The target is a Kazal domain protein from Flavobacteriales, possibly one domain of the full protein: MVSCNKPLNCVPTPSSNNGICIDSTLIVDNGVCTEEWNPVCGCNGVTYSNSCHATIFGGVTSYVPGECCD

The starting antibody Fv, with heavy chain (HC) and light chain (LC) each numbered sequentially: VH: EVQLQQSGAELVKPGASVKLSCKASGYTFTDQVMHWVKQRPGRGLEWIGRIIPEFGIAKYNLKFKSKATLTVDKPSSTAYMQLSSLTSEDSAVYYCAREDILNGIAMDYWGQGTTLTVSS VL: QAVVTQESALTTSPGETVTLTCRSSTGAVTTDTYRNWVQEKPRHLFTGLIGGLGNRVPGVPARFSGSLIGNKAALTITGAQTEDEAIYFCALFYNGEWVFGGGTKLTVL

The predicted pose of the binder on its target:
């Protein structure tokens, strides 16, 4: 199976300083985020469409701008 | 040093609304979460809700869903809570409290509290 | 709806080890249960002690520690001091909401 096409300008997965990447207390099930494509790479190695999606739907505590390399 | 400075005591009439403020300093306001808590004598503490200032998105205790509205003003690093249709049951001390997202420590630093008195 | 229960009052002496507990009506408190321990001193002075999954807030004295004992969250003060006389609240996170216990009044004599 050939690899998927990855963006050439992807970013490395960031770490969480205390080893806790997901905090489910951040999640808002009925939350509304913008639909703007402004991707971030979460500490869980997942690319989210923007930081709002990473936080209130993913519960991600740490992320950096850009798409994840993996 | 993290500090949460709350607005002064309020004396209001039943049926009115009030807007309480909590000005944050000593950290990046949009990097963390802000909680609000109610304290009445003999009733302990009740969690009202919290807001994520970066996005302006709040989550409420079901009991307070129609009573409280949480907002923020990012430029002034200030969180607000509006309480509507006030009754004597709303007379209490109200606190803002910060959450440290990286450590998952909800309510690590607290404001000094705002006393609300709803005159009967 | 979860109910969080704490001892109403405990008495200890300076230098003693005392443990406060925090029980949930919905079942065991586990390693996955988010929890807070908060100290209230006179004139509404609130300070977070332990949070998240048991982490001490930076700057809190090392004599304060959080743990799980059986099915309950626990706050242990190892070598209690007179300034530890306060009310201690536990909060647990269930179904998207934080629920506070009734608080434990700790007297240090």

Every structure and binding effect here is a computed prediction, and none has been measured.

## Candidate 1: HC 50

Should we expect HC R50Y to boost binding over the starting design? Yes, a boost is predicted.

HC Arg50, in CDR-H2, hydrogen-bonds to the backbone of target Thr25, in a short helix. Tyrosine keeps that bond, adds one to the target's Leu26 backbone and rests against its Thr25 and Val28. HC Lys59 also gains a bond to the backbone of target Ile27. The ring probably suits this partly nonpolar patch better than a charged group. This candidate becomes the current lead.

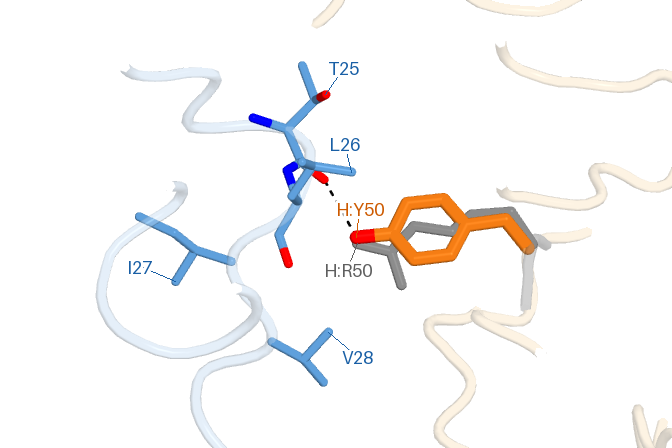
HC R50Y beside target Thr25, Leu26, Ile27 and Val28, with the old side chain gray, the new one orange and the target's residues blue. Each close-up shows one of several predicted models, with close polar atoms joined by dashes; some don't hold up in repeat predictions, and the text doesn't count them.

## Candidate 2: LC 55 and 93

Is the LC N55L + F93V variant predicted to grip the target more tightly? Seemingly not; its modelled grip loosens sharply.

In the current lead, LC Asn55 (CDR-L2) grazes target Ile20, and LC Phe93 (CDR-L3) lies against target Thr25. The variant cannot be placed reliably, so its contacts are unknown. Valine may leave a gap beside Thr25, but either substitution could be responsible. Neither is kept.

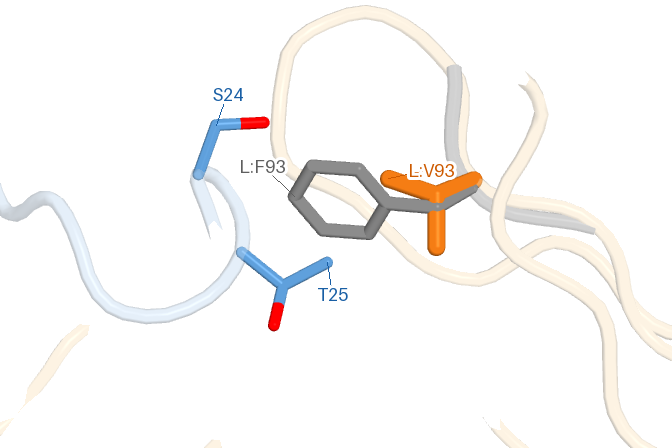
LC F93V near target Ser24 and Thr25, overlaid on the earlier design's pose.

## Candidate 3: HC 55 and LC 55

Is HC F55Y + LC N55G expected to favour binding or disfavour it? The prediction strongly disfavours it.

HC Phe55, in CDR-H2, covers target Ser51, Cys52 and Thr55 on another helix. Tyrosine adds a hydroxyl that might be hard to accommodate there, while glycine removes the LC side chain near target Ile20. With no dependable pose, these effects cannot be separated, and both substitutions are dropped.

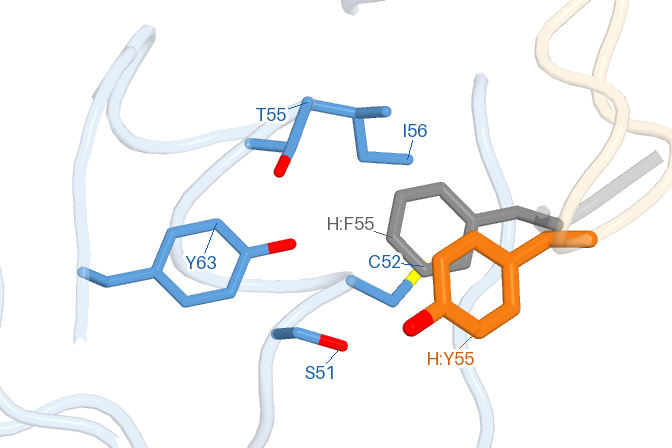
HC F55Y near target Ser51, Cys52, Thr55 and Ile56, overlaid on the earlier design's pose.

## Candidate 4: LC 53

Does LC L53R make a better or a worse predicted binder? A much worse one, by the prediction.

LC Leu53, in CDR-L2, has no consistent contact with the target in the current lead, yet the long, charged arginine leaves the complex without a trustworthy pose. The contacts do not explain this result. Leucine stays.

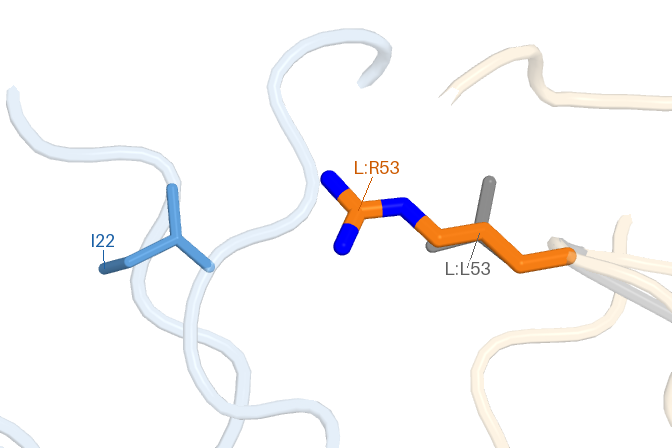
LC L53R near target Ile22, overlaid on the earlier design's pose.

## Candidate 5: LC 34 and 55

If the binder carried LC Y34H + N55F, would its predicted binding get stronger? Yes, it is expected to strengthen.

LC Tyr34, in CDR-L1, hydrogen-bonds to the backbone of target Ile22 and Ser24. Histidine gives up those bonds but still rests against target Asp23 and Thr25. LC Phe55 lies against target Asn18 and Ile20, where asparagine only brushed Ile20, and LC Leu53 now meets Ile20 too. HC Asn103 gains a hydrogen bond to target Asn17 and now bonds to target Asn18 through backbone.

Better nonpolar cover of Ile20 may outweigh the lost bonds, though neither substitution is tested alone. Both join the current lead.

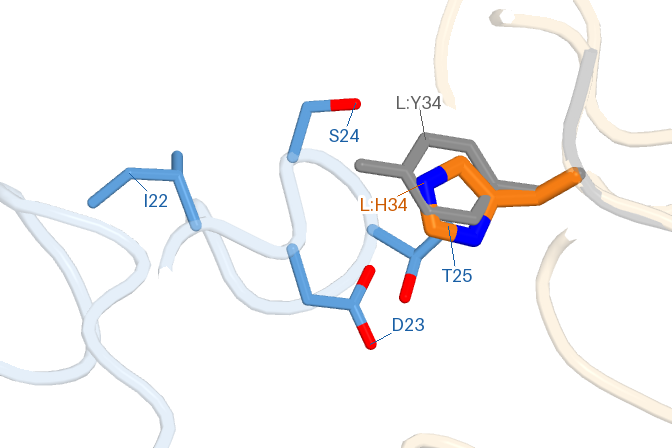
LC Y34H beside target Ile22, Asp23, Ser24 and Thr25.

## Candidate 6: HC 55 and 59

How does HC F55A + K59Y compare with the current lead in predicted affinity? It falls far short.

Alanine removes the ring covering target Ser51, Cys52 and Thr55. Tyrosine replaces the flexible HC Lys59, in CDR-H2, which bonds to the backbone of target Ile27. Either change could be costly, and no reliable pose emerges to tell them apart. Neither is carried forward.

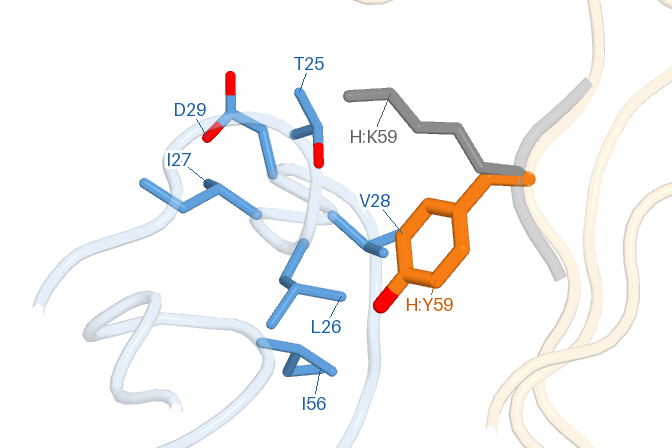
HC K59Y near target Leu26, Ile27, Val28 and Asp29, overlaid on the earlier design's pose.

## Candidate 7: HC 52 and LC 34

Should we expect HC I52V + LC H34M to boost binding? No, expect a steep decline.

HC Ile52, in CDR-H2, lightly touches target Leu26, Thr55 and Ile56, and valine shortens its reach. Methionine replaces the polar ring of LC His34, beside target Asp23 and Thr25, with a flexible nonpolar chain. Both could loosen the fit, but the pose is too uncertain to assign a cause. The current lead stands.

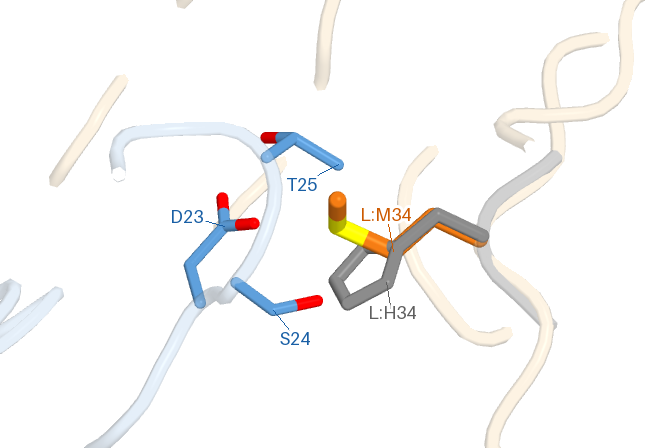
LC H34M near target Asp23, Ser24 and Thr25, overlaid on the earlier design's pose.

## Candidate 8: HC 55

Is the HC F55V variant predicted to hold the target more tightly? Seemingly not; its modelled grip loosens.

Valine still meets target Ser51 and Cys52 but no longer reaches Thr55, which HC Ile52 picks up. Farther away, LC His34 loses contact with target Asp23, and LC Leu53 with target Ile20. This lone substitution suggests that the helix face needs a broad side chain. Phenylalanine stays.

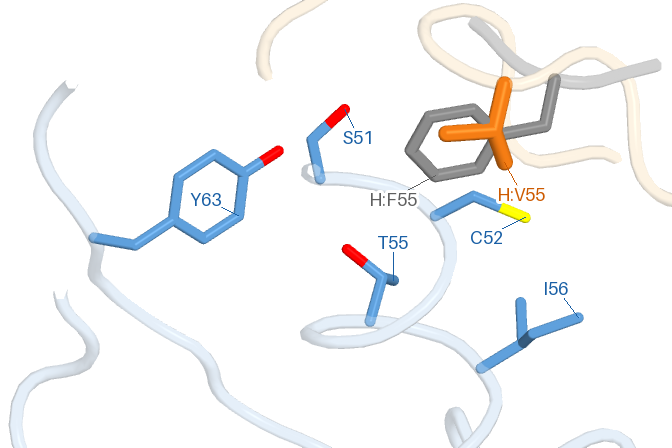
HC F55V beside target Ser51, Cys52, Thr55 and Ile56.

## Candidate 9: HC 99

Is HC E99Y expected to favour binding or disfavour it? The prediction favours it.

HC Glu99, in CDR-H3, puts a negative charge close to the equally negative target Asp23. Neutral tyrosine instead hydrogen-bonds to target Asp23 and Thr25, and HC Ile105 gains contact with target Ile20. In exchange, HC Ile101 lets go of target Thr61, while HC Leu102 and Asn103 lose their links to target Asn17. Replacing repulsion with hydrogen bonding probably outweighs those losses. The substitution joins the current lead.

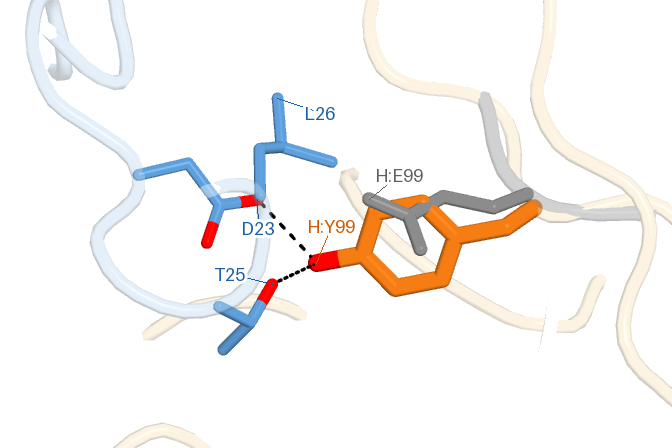
HC E99Y beside target Asp23, Thr25 and Leu26.

## Candidate 10: HC 57

Does HC I57V make a better or a worse predicted binder? Neither; it stays comparable.

HC Ile57, in CDR-H2, nestles against target Val28 and Ile56. Valine, also branched and nonpolar, keeps both contacts, so isoleucine's extra carbon seems to add little. The current lead retains isoleucine.

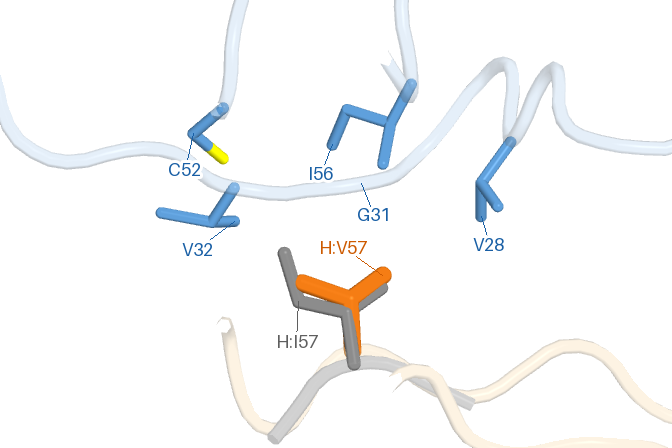
HC I57V beside target Val28, Val32 and Ile56.

## Candidate 11: HC 57 and LC 53

If the binder carried HC I57V + LC L53R, would its predicted binding get stronger? No, it is expected to stay about the same.

HC Val57 again meets target Val28 and Ile56. LC Arg53 only skims target Ile20 and Ile22, whereas leucine sat against Ile20. The arginine that fared so poorly in candidate 4 is tolerated here, so its effect appears to depend on the surrounding sequence, though the contacts do not show how. Neither substitution is kept.

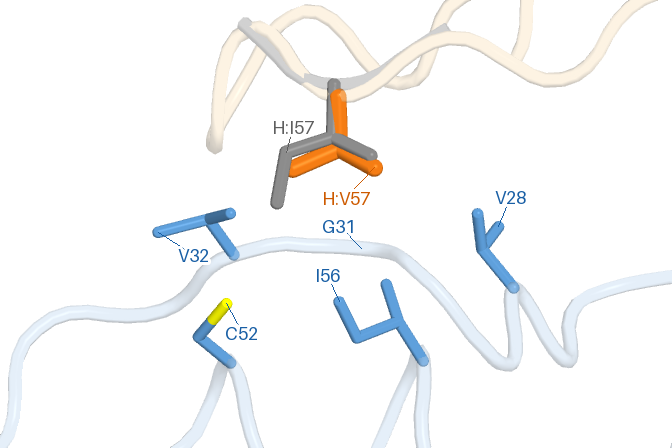
HC I57V near target Val28, Cys52 and Ile56.

## Candidate 12: HC 57 and 103

How does HC I57V + N103G compare with the current lead in predicted affinity? It matches closely.

Valine preserves the contacts with target Val28 and Ile56. HC Asn103, in CDR-H3, uses its backbone to hydrogen-bond to target Asn18, and glycine does the same, which probably makes the side chain dispensable here. The current lead is unchanged.

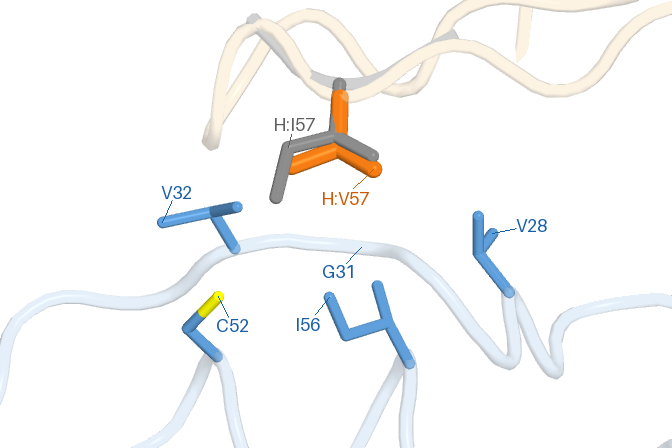
HC I57V with target Val28, Gly31, Val32 and Ile56.

## Candidate 13: LC 94

Should we expect LC Y94D to boost binding? No, expect essentially no change.

Neither tyrosine nor aspartate at this CDR-L3 position makes lasting contact with the target, which likely explains why trading a ring for a negative charge matters so little. Tyrosine stays.

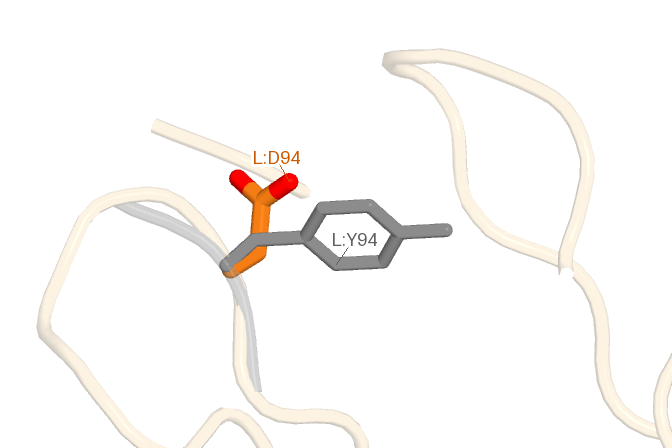
LC Y94D, with no target residue close enough to be drawn.

## Candidate 14: HC 55

Is the HC F55W variant predicted to hold the target more tightly? Seemingly not; its modelled grip stays similar.

Tryptophan covers target Ser51, Cys52 and Thr55 as phenylalanine does, and also reaches Ile56. Together with the valine result, this suggests that phenylalanine already supplies enough surface. It remains in the current lead.

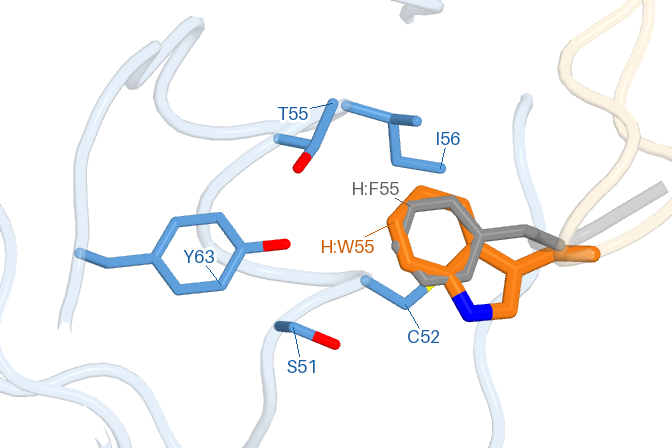
HC F55W beside target Ser51, Cys52, Thr55 and Ile56.

## Candidate 15: HC 57

Is HC I57Y expected to favour binding or disfavour it? The prediction strongly disfavours it.

Tyrosine keeps the contact with target Ile56, and it touches target Val32 and hydrogen-bonds to its backbone. However, it abandons target Val28, and HC Tyr50 loses Val28 as well. The site seems to suit a compact side chain, with the new bond failing to repay the uncovering of Val28. The substitution is not kept.

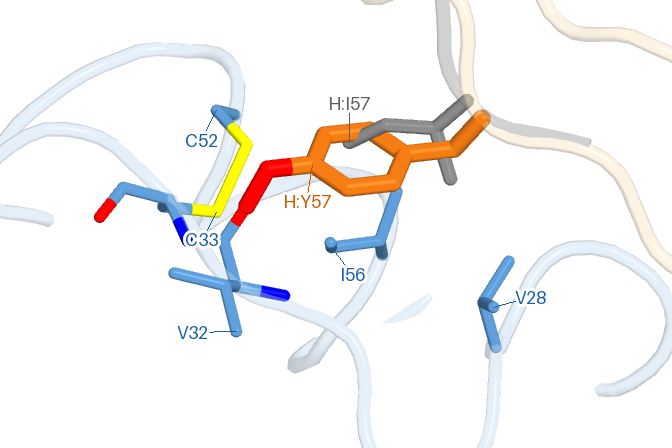
HC I57Y beside target Val28, Val32, Cys33 and Ile56.

## What the predictions favour

The best design overall is candidate 9, carrying HC R50Y + E99Y and LC Y34H + N55F. It has a confidently modelled interface and is predicted to bind far better than the start.

Its sequence: VH: EVQLQQSGAELVKPGASVKLSCKASGYTFTDQVMHWVKQRPGRGLEWIGYIIPEFGIAKYNLKFKSKATLTVDKPSSTAYMQLSSLTSEDSAVYYCARYDILNGIAMDYWGQGTTLTVSS VL: QAVVTQESALTTSPGETVTLTCRSSTGAVTTDTHRNWVQEKPRHLFTGLIGGLGFRVPGVPARFSGSLIGNKAALTITGAQTEDEAIYFCALFYNGEWVFGGGTKLTVL

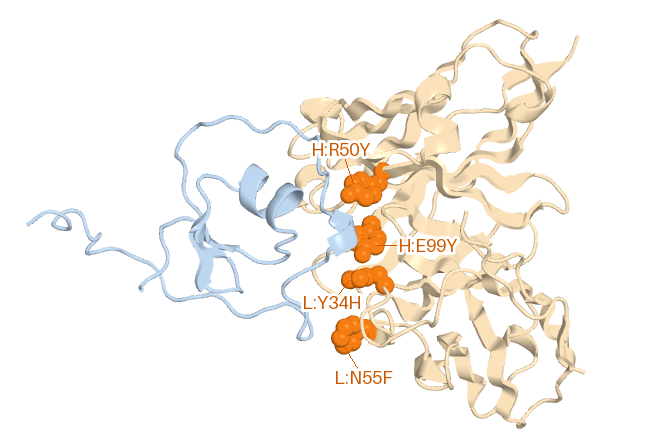
The whole final complex, with the target pale blue, the binder pale orange and side chains that differ from the start as orange spheres.

The modelled interface centres on target Asp23 to Val28. Here the predictions favour tyrosines that can donate hydrogen bonds: HC Tyr50 to the Thr25 and Leu26 backbone, and HC Tyr99 to Asp23 and Thr25. LC His34, Phe93 and Trp98 surround target Thr25 with rings, HC Ile101 covers target Leu26, and HC Lys59 bonds to the target's Ile27 backbone.

On one flank, the target helix bearing Ser51, Cys52 and Thr55 favours phenylalanine or tryptophan at HC 55, while target Val28 and Ile56 favour isoleucine or valine at HC 57. On the other, target Ile20 is covered by the nonpolar LC Leu53, LC Phe55 and HC Ile105, and target Asn18 bonds to the backbone at HC 103. That position tolerates glycine, and LC 94 tolerates aspartate.

The predictions argue against a negative charge beside target Asp23, a small side chain at HC 55 and a bulky ring at HC 57. Arginine at LC 53 is a risk with no predicted gain. Substitutions that fared badly only in pairs call for caution, but their individual effects remain unresolved.